The target is the ancillary SecYEG translocon subunit/cell division coordinator CpoB TPR domain-containing protein from Nitrosomonadales, or possibly one domain of it.

Target sequence, with residues cited unprefixed: MSAIASLQLANILAEEKNYEAALKLLEAPHDAGFEGLFSDLKGDVLVALGKKAEAKTAYENALLKLDMDGKYRSLTQQKLEALG

Starting antibody Fv, with heavy (H:) and light (L:) chains each numbered sequentially: VH: QVQLTESGPGLVAPSQSLSITCTVSGFSHKYDADHWVRQPPGKGLEWLVVILYDDAKFYNSALKSRLSISKDNSKSQVFLKMNSLQTDDTAMYYCARRDDEMYWGQGTTLTVSS VL: DIELTQSPATLSVTPGDSVSLSCRASQSVSKDLHWYQQKSHESPRLLIKYASELESGIPSRFSGSGSGTDFTLSINSVETEDFGMYFCQQDYGAKLTFGGGTKLEIK

Predicted starting complex, target first:
């Protein structure tokens, strides 16, 4: 499954509150060029699961991998800051 | 510190329903998950149900038809209801809150007996 | 659902012995595997979190290792206060699973 298709499916699963399935998909091997987006969505799923510390780590990894001026990087930073 | 206290009926007849309340005190966090777990006498721990901060609920598959969970955030309370009790539902019932780590209550004993 | 299998069911040892307890998951739980001690008539007590992180206040003779499906709790030089039940627990997703337990008892 392509990285884009996996990301879309994981987002659908998370919207349906099927968090375990979303998490497994996000942890499966994927194109390294998409690691930032995968880590960002993984953070969102982990927040929903009540796993604050793990979510923080996922968002921090996302920030390391996302483009410096991308809109996703700014949103990820806001979500990380909201965790405290 | 997060502190949890269970309160329940103690003794219930077969076929009746259980209602147990978990009262949570201490610092409040946004992203809590609240679980119920039971332990029959001399046996292991059995997870029952969770309610997440976004109100998503997940159940032990074998018990799903008999379980419900709800919460009242204004009172910091989590409620377990279990229908159609039988004697093998006799156990210690714990509530637990997952934050950065799992905090457990002291448990409350339920005895199901004629 | 994720099943956790603990072995052995019982360990009989003399104080001073070193022991290892095994927990195997039916599918990967990454590092989301935690170890609890439970003594008679008490709530479970967290010992090790995330497979290998020692909980604050727990003696350093306890250690954990593993990831994925195979996990080990080790107790170096068992003390008399260590006798009791030991459970592994996973929380990879929303549902929790507990292992059946290993009873650590005096020989």

Every structure and binding effect described here is computed, not measured.

## Glycine in CDR-H2

What does H:D55G do? Predicted binding is essentially unchanged. Neither aspartate nor glycine makes a steady contact with the target, which may explain the indifference. Elsewhere, H:H29 comes to rest against K52, but the starting design remains the running best.

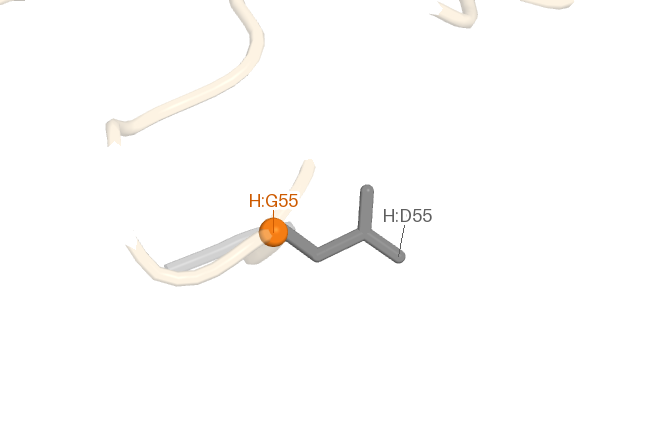
H:D55G has no target residue near enough to draw; close-ups show the old side chain in gray, the new in orange and target residues in blue. Throughout, dashed lines are the polar contacts of just the one model drawn; some don't hold up in repeat predictions, and the text doesn't count them.

## Lysine and serine across the chains

How does H:F58K fare alongside L:D32S? Predicted binding is weaker. In the running best, H:F58 lies against Y19, while L:D32 forms a salt bridge with K51 close to the like-charged E54. The variant gives up both an aromatic ring and an acid, and either could matter. Its pose is too uncertain to show new contacts.

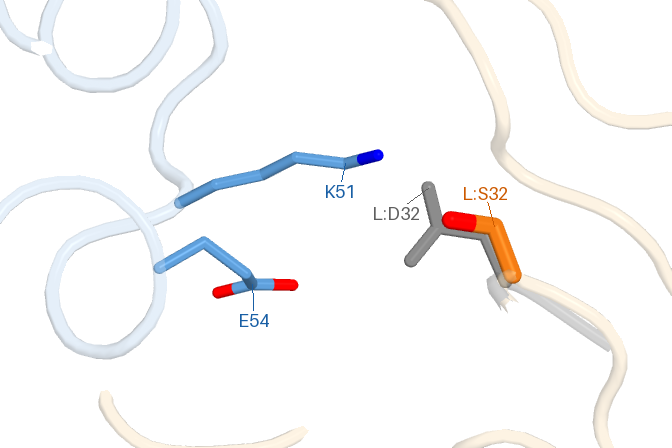
L:D32S, overlaid on the earlier pose, with target K51 and E54.

## Arginine in CDR-H1

What happens with H:Y31R? The result is a predicted loss. The tyrosine sits against the hydrophobic V47 and L83, whereas the arginine forms a salt bridge with D67 in a different binding pose. A charged group probably suits the original greasy patch poorly, and the new ion pair does not appear to compensate.

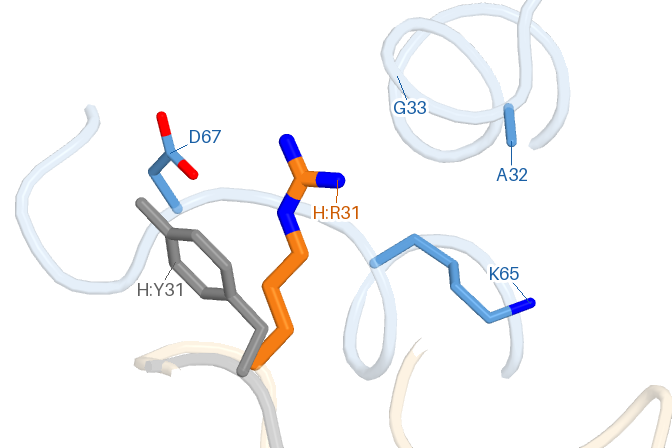
H:Y31R, with the old binder overlaid on the new pose, near target A32, G33, K65 and D67.

## Exchanging two tyrosines

What comes of pairing H:Y53W with L:Y92G? This variant is inferior by the score. H:Y53 rests on V47 and A48. L:Y92 stretches across E20, L23, K24 and E27, with a hydrogen bond to E27 and a backbone hydrogen bond to K51. Glycine cannot supply that broad surface, and tryptophan may crowd the other site, but no reliable pose emerges and the effects cannot be separated.

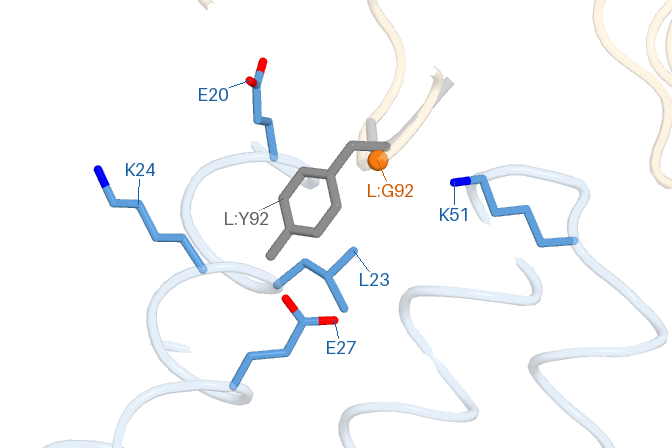
L:Y92G with target E20, L23, K24, E27 and K51.

## A ring and a charge reversal

How do H:L52Y and H:R98D work together? Predicted binding is much weaker. H:L52 nestles against Y19 and L49, while H:R98, in CDR-H3, forms a salt bridge with E54 and leans on K51 despite their matching charge. An aspartate could repel E54, and a tyrosine may be too large for the leucine's place. Both are guesses, since the model cannot place this variant confidently.

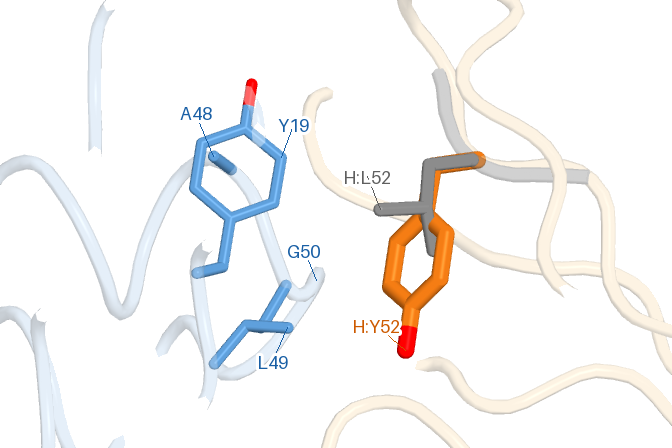
H:L52Y, overlaid on the earlier pose, with target Y19, A48, L49 and G50.

## Serine in CDR-H2

What is the effect of H:A56S? It brings a large predicted gain. Alanine simply touches K17, a residue in a target loop, and serine keeps that contact while adding a hydrogen bond. The hydroxyl likely gives the lysine a polar partner at little cost in space. This variant becomes the running best, and H:S56 is carried forward.

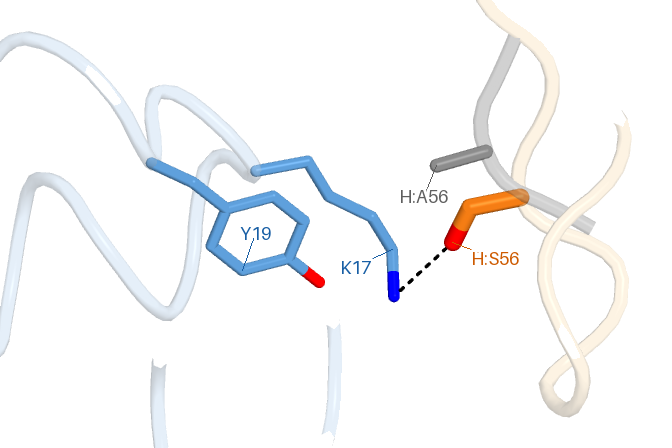
H:A56S with target K17 and Y19.

## Tyrosine in CDR-L1

Where does L:D32Y lead? The variant is predicted to bind more weakly than the new running best. The aspartate's salt bridge with K51 disappears, and the tyrosine lies against E54 instead. Although this removes an acid from beside another acid, pairing with K51 seems to be worth more.

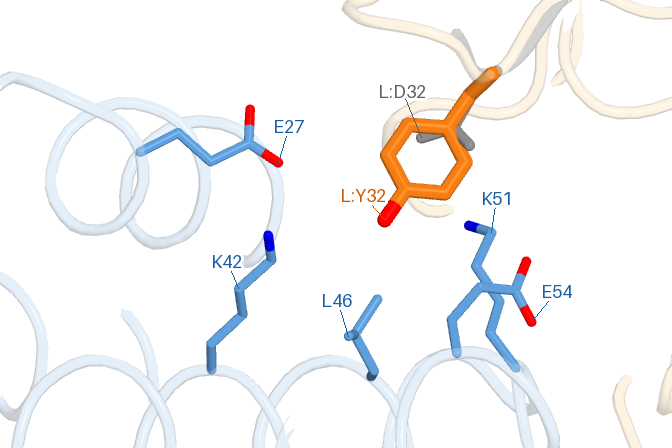
L:D32Y with target residues including K51 and E54.

## Aspartate and alanine in the heavy chain

What follows from H:H29D with H:Y53A? A large predicted loss. In the running best, H:H29 touches K52 and H:Y53 covers V47 and A48. An acid near a lysine looks reasonable, while alanine offers far less hydrophobic surface than tyrosine. With two edits and no dependable pose, neither can be singled out.

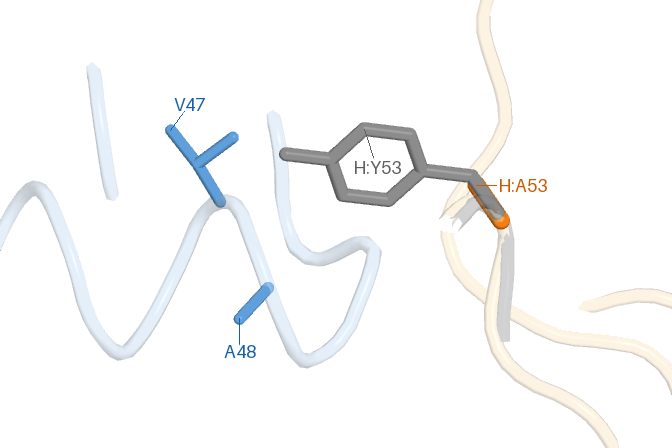
H:Y53A, overlaid on the earlier pose, with target V47 and A48.

## Arginine and phenylalanine across the chains

How does the combination of H:F58R and L:D32F perform? It is far inferior by the score, and its pose is unresolved. H:F58 contacts both K17 and Y19 in the running best, so arginine could put a positive charge near the lysine. Phenylalanine at L:32 cannot replace the salt bridge to K51. That fits the other edits at L:32, though H:F58R may contribute too.

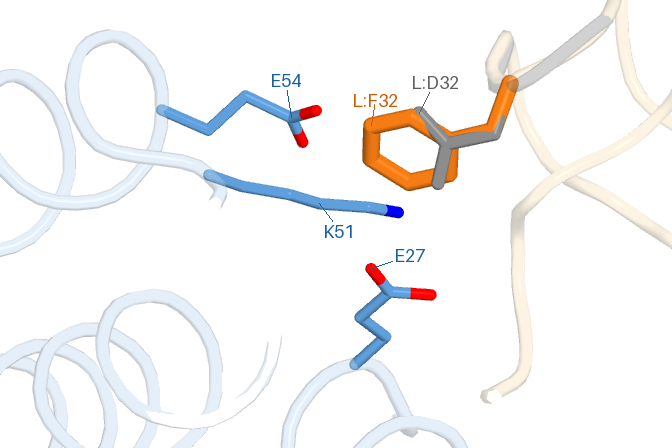
L:D32F, overlaid on the earlier pose, with target E27, K51 and E54.

## Tryptophan in CDR-L3

What does L:D91W change? The variant is predicted to bind much more weakly. In the running best, L:D91 holds K51 through both a salt bridge and a backbone hydrogen bond. Tryptophan removes the charge and adds considerable bulk, either of which could disrupt that arrangement. The model finds no trustworthy pose to tell them apart.

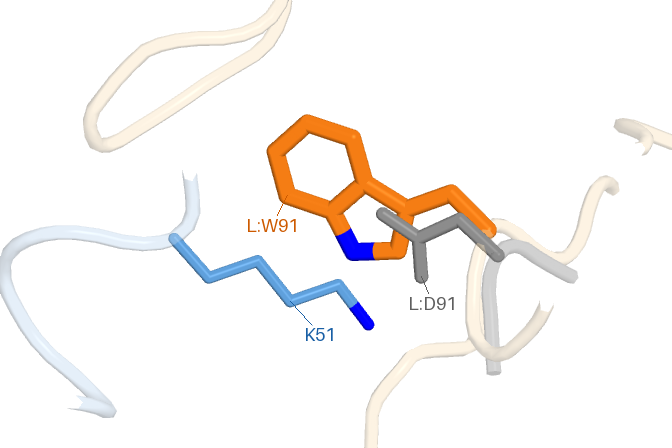
L:D91W, overlaid on the earlier pose, with target K51.

## Valine in CDR-H1

What about H:Y31V? Predicted binding is weaker. Valine still meets V47 and picks up G50, but it no longer reaches L83. Elsewhere, H:S56 loses its packing against K17, and H:D100 loses a hydrogen bond to the backbone of A53. Together with the arginine result, this suggests that the position needs the ring's reach as well as hydrophobic character.

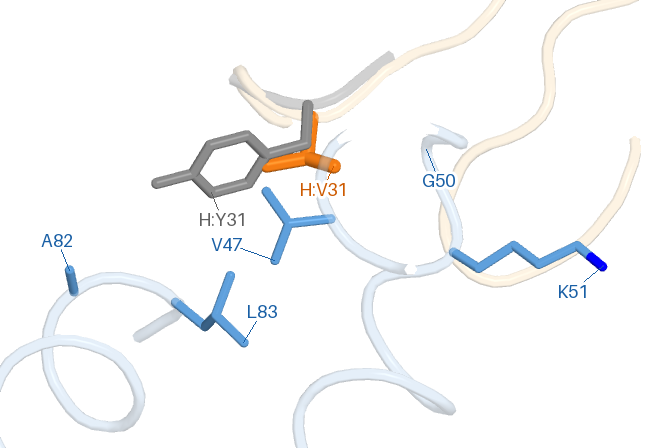
H:Y31V with target residues including V47, G50 and L83.

## Phenylalanine and glutamine in the heavy chain

What do H:Y53F and H:D99Q do as a pair? Predicted binding is stronger. Without its hydroxyl, the ring at H:53 shifts its contacts from V47 and A48 to A48 and G50, and H:Y31 also gains G50. Position H:99 makes no steady target contact before or after. Meanwhile, the H:D100 bond to the A53 backbone and the packing of L:Y92 on K24 are lost.

Phenylalanine may suit this small, nonpolar surface, or removing the charge at H:99 may help indirectly. Neither edit is tested alone, so they share the credit, and both enter the running best.

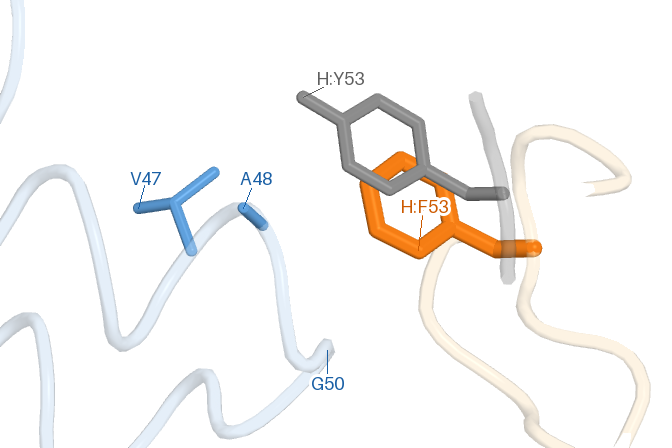
H:Y53F with target V47, A48 and G50.

## Tryptophan in CDR-H2

How does H:L52W turn out? It gives a large predicted loss, with no convincing pose. The leucine only grazes A48 and L49 in the running best, but light contact need not mean spare room. Both variants with an aromatic residue here fare poorly, which suggests crowding, although only this one isolates the position.

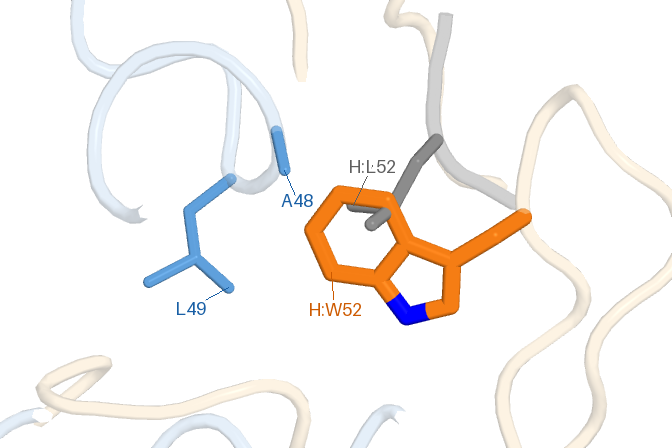
H:L52W with target A48 and L49.

## Tyrosine and serine in the light chain

What results from L:S30Y plus L:D91S? Predicted binding is much weaker. L:S30 merely brushes E27, while L:D91 forms its salt bridge and backbone hydrogen bond with K51. Small serine and large tryptophan both remove the charge at L:91, making that a plausible common cause. However, the new tyrosine could also interfere, and the variant's placement is too uncertain to say.

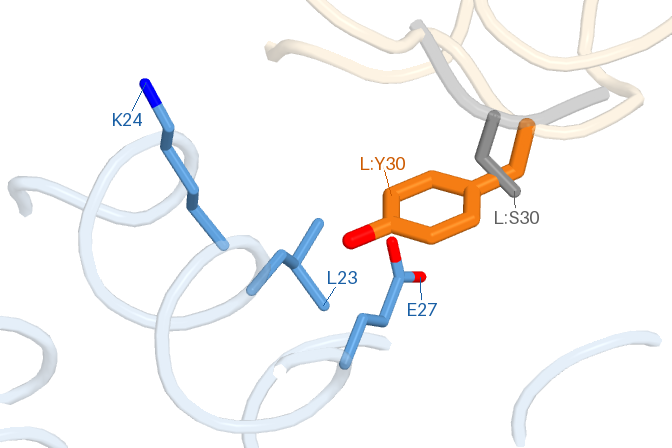
L:S30Y, overlaid on the earlier pose, with target L23, K24 and E27.

## Aspartate in CDR-L3

What is the consequence of L:G93D? The variant is far inferior by the score. Glycine makes only glancing contact with E20, L49 and K51, whereas aspartate presses against E20 and brings two negative charges together. L:I2 also loses its contact with E20, and H:R98 no longer leans on K51. Repulsion and added bulk probably unsettle the surrounding interface.

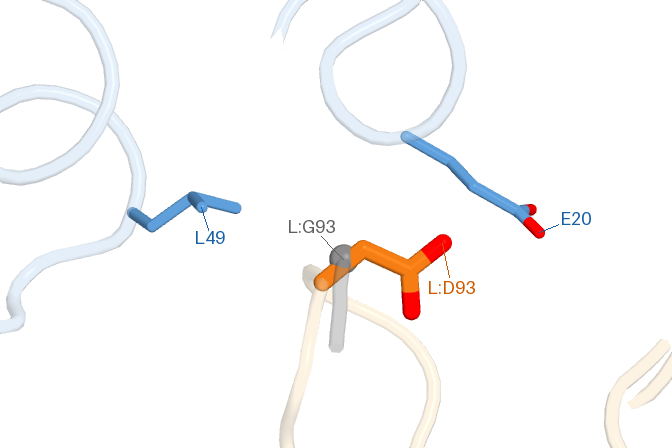
L:G93D with target E20 and L49.

## What the target wants

The best design overall carries H:A56S, H:Y53F and H:D99Q. It has a confidently modelled interface and is predicted to bind much more tightly than the start.

Its sequence: VH: QVQLTESGPGLVAPSQSLSITCTVSGFSHKYDADHWVRQPPGKGLEWLVVILFDDSKFYNSALKSRLSISKDNSKSQVFLKMNSLQTDDTAMYYCARRQDEMYWGQGTTLTVSS VL: DIELTQSPATLSVTPGDSVSLSCRASQSVSKDLHWYQQKSHESPRLLIKYASELESGIPSRFSGSGSGTDFTLSINSVETEDFGMYFCQQDYGAKLTFGGGTKLEIK

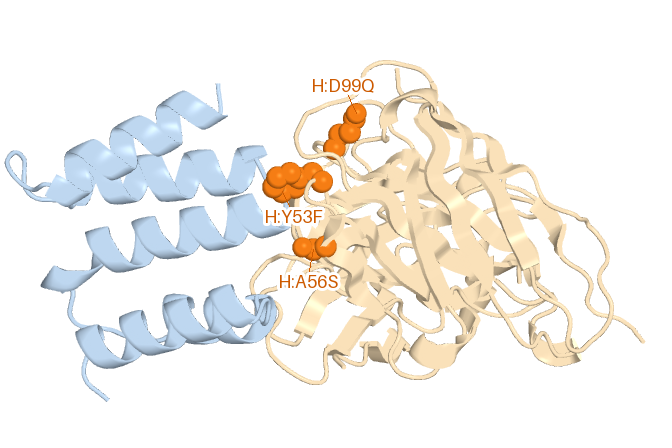
The final complex, with the target in pale blue, the binder in pale orange and side chains that differ from the start as orange spheres.

The predictions favor a heavy chain that covers the nonpolar surface with rings: tyrosine at H:31 across V47, G50, K52 and L83, and phenylalanine at H:53 on A48 and G50, the latter tested only with H:Q99. At H:56, they favor a small hydroxyl side chain that hydrogen-bonds to K17, the clearest gain from a single edit.

Around K51 and E54, they favor complementary charges: aspartate at L:91 for K51, aspartate retained at nearby L:32, and H:R98 paired with E54. H:F58 rests on Y19, and L:Y92 spans the helix from E20 to E27. The support for H:R98, H:F58 and L:Y92 comes from their contacts and from paired edits, so it is less direct. L:Y50 at E54, and L:I2 and L:Q27 at E20, complete the modelled interface but are untested.

The predictions argue against a short or positively charged side chain at H:31, a bulky ring at H:52, giving up the acids at L:32 and L:91, and placing an acid at L:93 beside E20.